The target was the LPS-assembly lipoprotein LptE from Pelagibacter.

Target sequence: MIAKYLKIFNIFLILIFTYNCGFKPVLVGSDYNFSILVDKSSGNDQVNYKIKEKLKVVDGRNRTFKVIINTEETIKTISKDLKGDPTIYEIEINLDYKLTENNKVLIHKSSTQSSTYNNIQDKFELSKSKEILRDNLIDNLVSDIINSAGNLIVNPMGNDN

Starting binder sequence: SEHKLAMLKYQAMMIRIYITLLKILAEITKVFIAMQKEDSEEYKDLMKLLNDLQIQISQAENKLRQTEQAIKFLKKMMAAEANQ

In silico complex, binder last:
Amino acid sequence: MIAKYLKIFNIFLILIFTYNCGFKPVLVGSDYNFSILVDKSSGNDQVNYKIKEKLKVVDGRNRTFKVIINTEETIKTISKDLKGDPTIYEIEINLDYKLTENNKVLIHKSSTQSSTYNNIQDKFELSKSKEILRDNLIDNLVSDIINSAGNLIVNPMGNDN
Amino acid sequence: SEHKLAMLKYQAMMIRIYITLLKILAEITKVFIAMQKEDSEEYKDLMKLLNDLQIQISQAENKLRQTEQAIKFLKKMMAAEANQ
Repeated sequence: MIAKYLKIFNIFLILIFTYNCGFKPVLVGSDYNFSILVDKSSGNDQVNYKIKEKLKVVDGRNRTFKVIINTEETIKTISKDLKGDPTIYEIEINLDYKLTENNKVLIHKSSTQSSTYNNIQDKFELSKSKEILRDNLIDNLVSDIINSAGNLIVNPMGNDN
Repeated sequence: SEHKLAMLKYQAMMIRIYITLLKILAEITKVFIAMQKEDSEEYKDLMKLLNDLQIQISQAENKLRQTEQAIKFLKKMMAAEANQ
């Protein structure tokens, strides 16, 4: 019975948040004055595909950057029960990228994002939890690329560091 | 531009409040989990709720991060336009 009341309160919180803020994209294509195209990609194909798709929102008209990406995804057990069975997993995504303009490397950076999720019995729910968190990590990595490109708008000569 | 910046700052504040409330609810859920037998239906329901809350917190923290980056971006763009 306690879980029922806590679930109702959680639904109430979601409704308030959706009413006031929603889950809409924060910035849309017209808010950018540059675009970023993935030139080459290596490493994890699924992560690379999602980065490419998420970068499509950056479609401004004034300047076009290209990015070369290399990604790696690792999943490891960080907690076990008394029987030695996994209870908590950590997903980590490493990104190495080069932001280029006219075939000149302007920025070369590495970025890492990680998160944890519970090993729950329902295989479908486990997969959903993993995919939601994975998507969040990729959002953060994409944001890092976009921020680097935004810094080049302010400082046009760009530096590797 | 000033109206969009003000809206983003409001959204960031609301997301911070939401995250705080979700974290409180998650801690309360953990307390009740500790009071249950591990084979009970109440324990199973509370564990699922805790997992859902943790995912919601992660999504909200991601949205807050995006909102804060958007605020920084708009400030850079407004500064660049003033200089041009």

All structures and binding effects described here were computed rather than measured.

## Round 1: Asn51 and Asn62

What replacing the binder's Asn51 with Leu and Asn62 with Ser did to predicted binding was strengthen it greatly. In the binder's second helix, Asn51 had hydrogen-bonded to target Asn118 and touched Ile120. Leu51 kept a backbone bond to Asn118 and nestled against Tyr117, Ile120, Leu126 and Ser129, a largely nonpolar patch suited to leucine. Ser62 traded contacts with target Asn136 and Asp139 for a hydrogen bond to Asn140. Both replacements were carried forward, their separate contributions unknown.

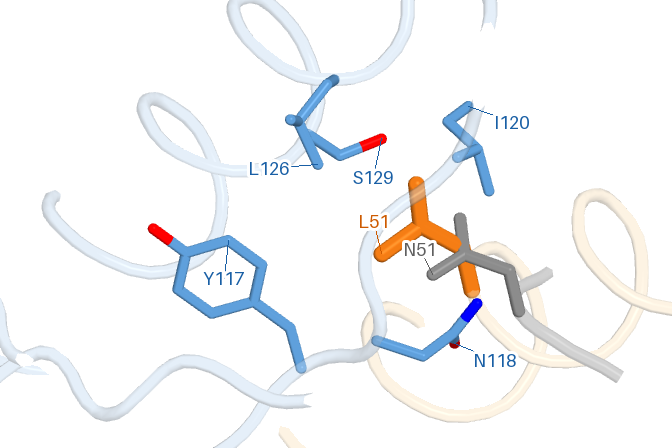
Asn51 to Leu, with the old side chain in gray, the new in orange, and target Tyr117, Asn118, Ile120, Leu126 and Ser129 in blue. Throughout, dashed lines are the polar contacts of just the one model drawn; the description keeps to bonds found in a majority of the models.

## Round 2: Leu21

Leu21 to Ile was evaluated, and this binder was predicted to bind about as strongly as the best design so far. In the first helix, isoleucine still met target Leu13 but lost Phe17. The binder's Ile15 picked up Phe17, perhaps compensating. Leu21 was retained.

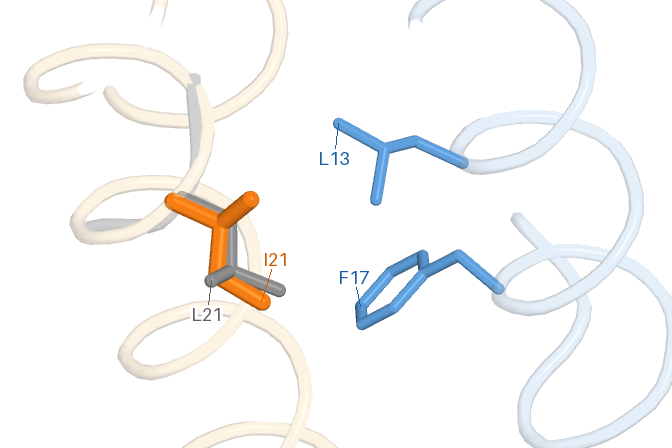
Leu21 to Ile, beside target Leu13 and Phe17.

## Round 3: Leu51 and Lys63

The variant combining Leu51 to Ile with Lys63 to Glu was strongly destabilizing for predicted binding. Ile51 touched target Asn118 and Ile120 but lost Tyr117, Leu126 and Ser129, suggesting that branching near the backbone fitted this patch poorly. Glu63 lay against target Phe23, giving up lysine's hydrogen bond to the Lys24 backbone and its contact with Val26. Either loss could have mattered, and both replacements were dropped.

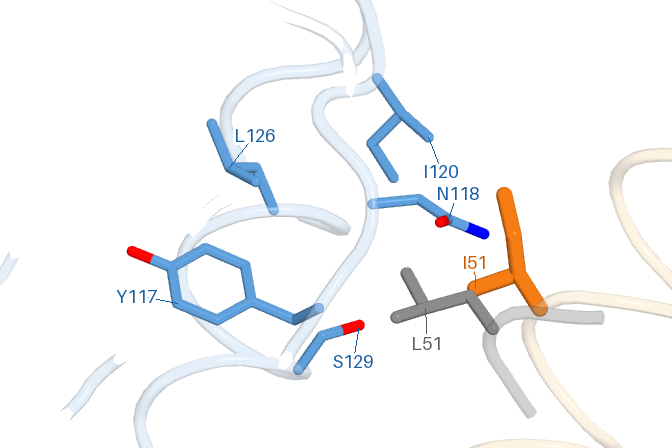
Leu51 to Ile, among target Tyr117, Asn118, Ile120, Leu126 and Ser129.

## Round 4: Phe73 and Lys76

The effect of Phe73 to Glu with Lys76 to Met was to weaken predicted binding. Late in the second helix, Phe73 had rested on target Tyr32, Phe34 and Gly150, whereas glutamate only grazed Tyr32. A charged group was probably a poor substitute for a ring there. Met76 still touched target Val154 but lost the hydrogen bond to Asn151. Neither was kept.

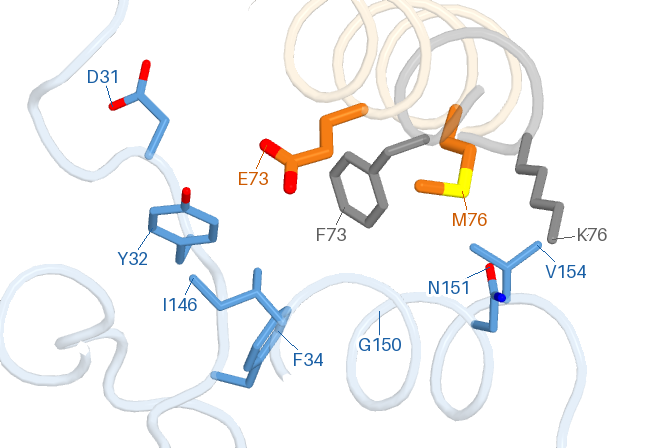
Phe73 to Glu and Lys76 to Met, near target Tyr32, Phe34, Gly150, Asn151 and Val154.

## Round 5: Glu42

With Glu42 replaced by Asp, the binder was expected to bind about as well as the best design so far. Early in the second helix, glutamate had hydrogen-bonded to the backbone of target Met1, Ile2 and Ala3. The shorter aspartate reached only Met1, a loss possibly offset by a new salt bridge between binder Asp45 and target Lys7. Glu42 stayed.

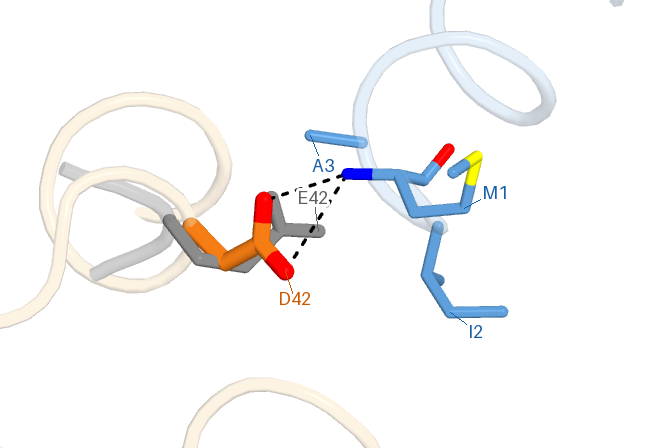
Glu42 to Asp, beside target Met1, Ile2 and Ala3.

## Round 6: Gln69

The single replacement Gln69 to Asn was stabilizing for predicted binding. Glutamine had leaned against Ser143 and Asn147 on a target helix. Asparagine kept the Asn147 contact and hydrogen-bonded to Ser143, so the shorter side chain apparently placed its amide better on this polar surface. It was carried forward.

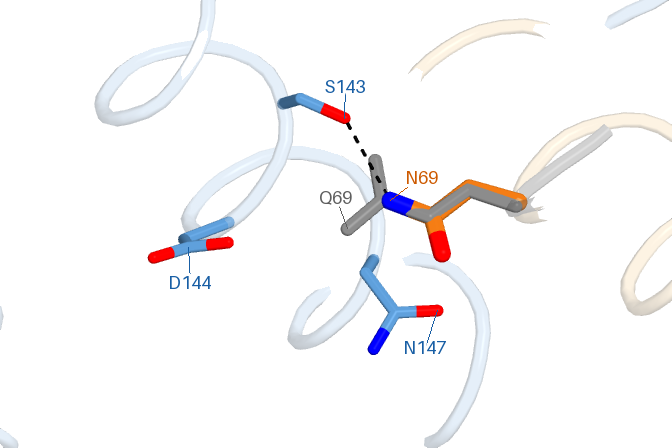
Gln69 to Asn, facing target Ser143, Asp144 and Asn147.

## Round 7: Arg65 and Phe73

What Arg65 to Gln and Phe73 to Gln together did to predicted binding was weaken it. Gln65 bonded to the backbone of target Asn140 but no longer engaged Asp144, arginine's salt-bridge partner. Gln73 retained target Tyr32 and Gly150 while losing Phe34. A polar residue at position 73 had again accompanied a decline, although never as the only change. Both were discarded.

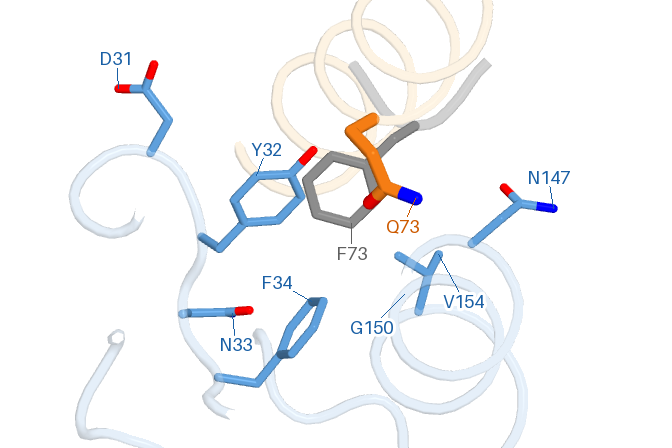
Phe73 to Gln, near target Tyr32, Phe34 and Gly150.

## Round 8: Leu25 and Gln66

Leu25 to Val and Gln66 to Met were evaluated together, and predicted binding roughly matched that of the best design so far. In the first helix, the smaller valine kept target Phe9 but lost Leu6 and Asn10. Position 66 only skimmed the target with either side chain. The contacts did not explain why the lost packing cost so little. Neither replacement was adopted.

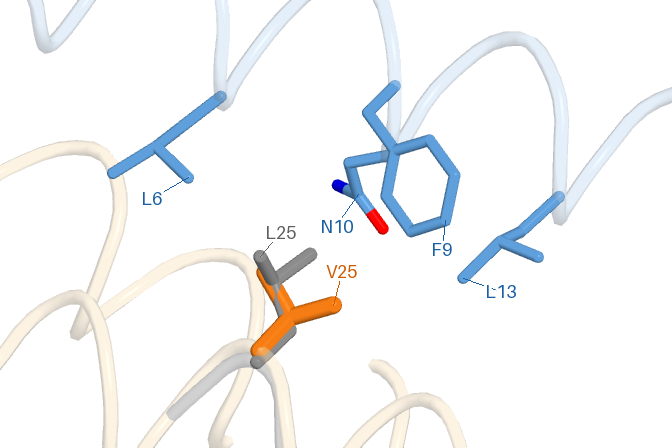
Leu25 to Val, beside target Leu6, Phe9, Asn10 and Leu13.

## Round 9: Met47 and Ser62

The pairing of Met47 to Lys with Ser62 to His proved strongly destabilizing for predicted binding. Met47 had touched target Asn118 and bonded to it through the backbone. Lys47 made no lasting contact, and binder Leu51 also lost its bond to Asn118. His62 kept a hydrogen bond to target Asn140 and added one to Asp139. Disruption around Asn118 was a plausible cause, though histidine's bulk could not be excluded. Both were dropped.

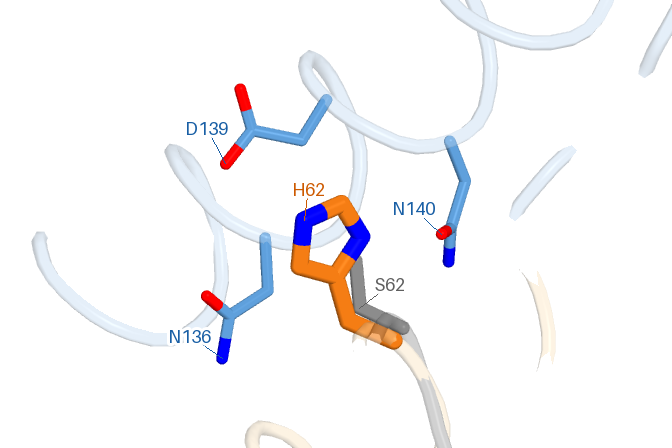
Ser62 to His, facing target Asn136, Asp139 and Asn140.

## Round 10: Gln54 and Gln59

The effect of Gln54 to Phe with Gln59 to Glu was to strengthen predicted binding. Gln54 had touched target Tyr117 and hydrogen-bonded to Asn118. Phenylalanine gave up those bonds and lay along the strand at Thr116, Tyr117 and Asn118. Glu59 only brushed target Ile132 and Asn136, where glutamine had packed. The ring's broad contact seemed the likelier benefit, but was not tested alone. Both were carried forward.

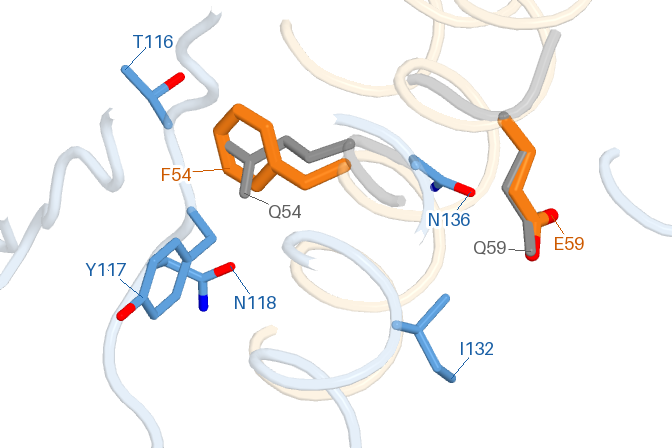
Gln54 to Phe and Gln59 to Glu, with target Thr116, Tyr117, Asn118, Ile132 and Asn136.

## Round 11: Arg65 and Lys72

With Arg65 replaced by Tyr and Lys72 by Asn, the binder was predicted to bind more strongly than the best design so far. Tyrosine lost the salt bridge but hydrogen-bonded to target Asp144 and Gln113, packing against both and against Asn140. Together with round 7, this suggested that reaching Asp144 mattered more than carrying a positive charge. Lys72 had only grazed target Asn147, and Asn72 made no persistent contact. Both were kept, without their effects being separated.

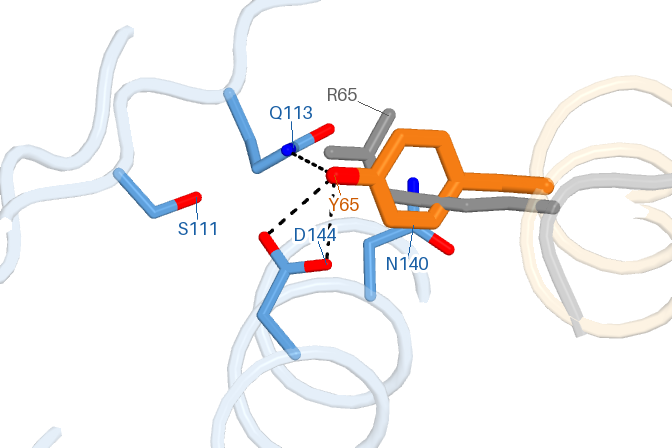
Arg65 to Tyr, near target Ser111, Gln113, Asn140 and Asp144.

## Round 12: Glu42

The replacement Glu42 to Gln was essentially neutral for predicted binding. Glutamine bonded to the backbone of target Met1 and touched Ile2, losing the bonds to Ile2 and Ala3. As with aspartate, the full set of bonds appeared dispensable, and here the negative charge did too. Glu42 remained.

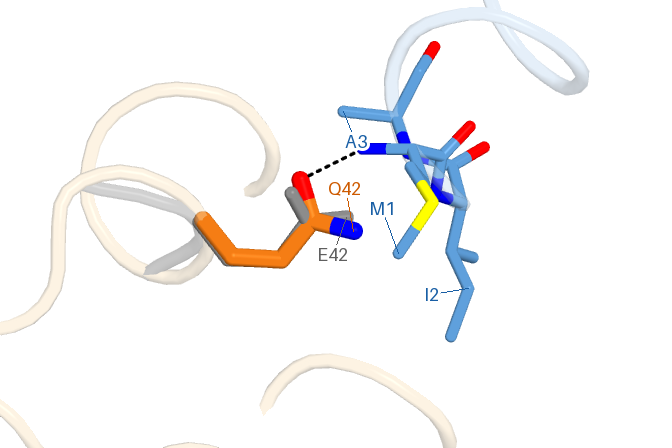
Glu42 to Gln, beside target Met1, Ile2 and Ala3.

## Round 13: Ala26 and Ser58

What Ala26 to Lys and Ser58 to Gln did to predicted binding was weaken it. Position 26, in the first helix, had no stable target contact before or after. Gln58 preserved serine's hydrogen bond to target Asn136 and added packing against Ser115, Leu133 and Asn136. However, binder Ser62 lost its packing on Asn136, and binder Lys63 its bond to target Lys24. Neither replacement was kept.

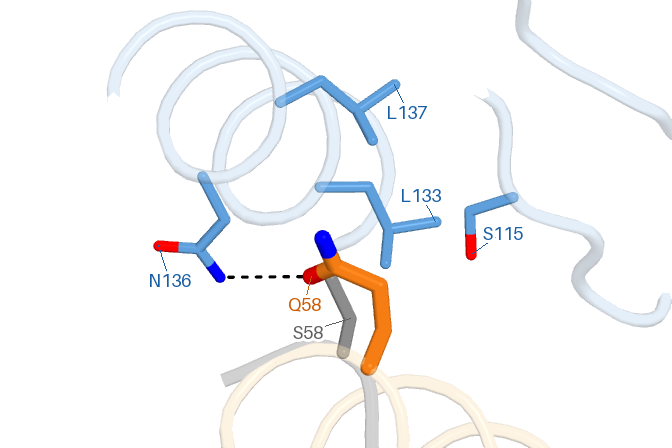
Ser58 to Gln, among target Ser115, Leu133, Asn136 and Leu137.

## Round 14: Ser58

Ser58 to Gln was evaluated alone, and this binder was predicted to bind far more weakly than the best design so far. Glutamine again bonded to target Asn136 and touched Leu133, while binder Phe54 lost target Thr116. The longer side chain may have crowded the interface despite its extra contacts. Ser58 was retained.

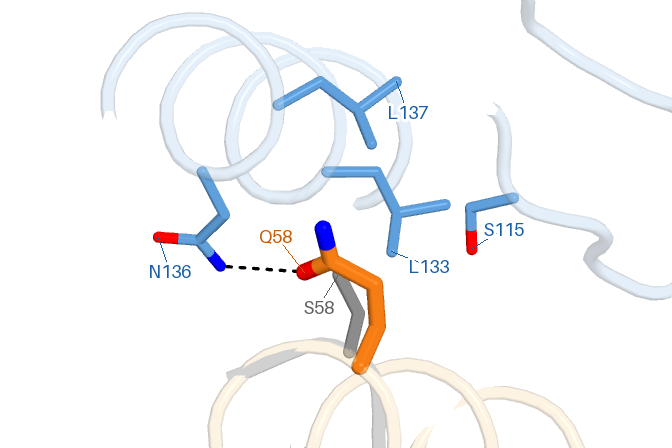
Ser58 to Gln, facing target Ser115, Leu133, Asn136 and Leu137.

## Round 15: Ile15 and Ser58

The variant joining Ile15 to Leu with Ser58 to Gln was destabilizing for predicted binding. In the first helix, position 15 switched from target Phe17 to Phe23, remaining a nonpolar contact. Gln58 behaved as it had alone, and binder Phe54 again lost target Thr116. The contacts did not explain the milder penalty. Both were discarded.

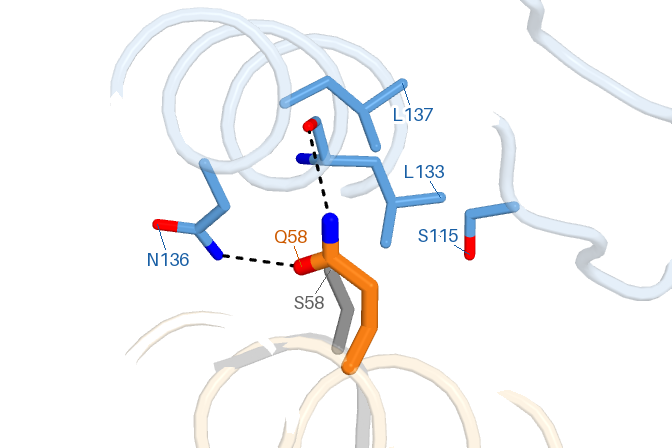
Ser58 to Gln, near target Ser115, Leu133, Asn136 and Leu137.

## Round 16: Ser58 and Gln66

The effect of Ser58 to Gln with Gln66 to Ile was to weaken predicted binding. Ile66 packed against target Asp139, which glutamine had only skimmed. Gln58 met target Ser115, Leu133 and Asn136, but binder Phe54 and Lys63 lost their respective holds on target Thr116 and Lys24, again consistent with crowding. Neither was adopted.

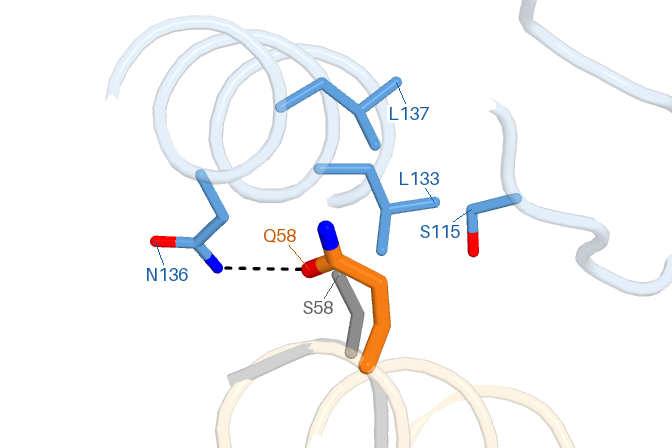
Ser58 to Gln, beside target Ser115, Leu133, Asn136 and Leu137.

## The final design and the target's preferences

The best design overall came from round 11. It carried Asn51 to Leu, Gln54 to Phe, Gln59 to Glu, Asn62 to Ser, Arg65 to Tyr, Gln69 to Asn and Lys72 to Asn. Its interface was modelled with confidence, and its predicted binding was far stronger than that of the starting design.

Final binder sequence: SEHKLAMLKYQAMMIRIYITLLKILAEITKVFIAMQKEDSEEYKDLMKLLLDLFIQISEAESKLYQTENAINFLKKMMAAEANQ

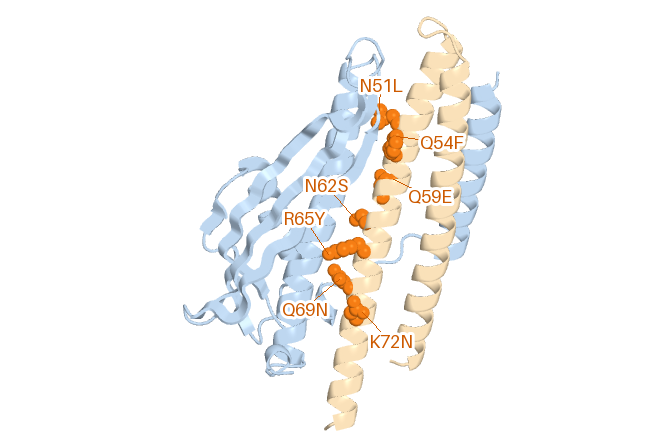
The final complex, with the target in pale blue, the binder in pale orange and side chains differing from the start as orange spheres.

The predictions favored a second helix that matched each stretch of the target. They preferred nonpolar side chains near target Tyr117, with leucine at binder position 51 and phenylalanine at 54. Along the polar helix face from target Asn136 to Asn147, they preferred compact hydrogen-bonding residues, Ser58, Ser62 and Asn69, together with Tyr65 reaching target Gln113 and Asp144. Only the preferences at 58 and 69 rested on single replacements. The first helix supplied nonpolar packing against target Phe9, Leu13 and Phe17, and the replacements tried at binder positions 21, 25 and 42 made little predicted difference.

Above all, the predictions argued against lengthening Ser58 to glutamine. More tentatively, because the changes came in pairs, they disfavored isoleucine at 51, histidine at 62, glutamine at 65, polar substitutes for Phe73, and giving up the contacts made by the binder's Met47, Lys63 and Lys76.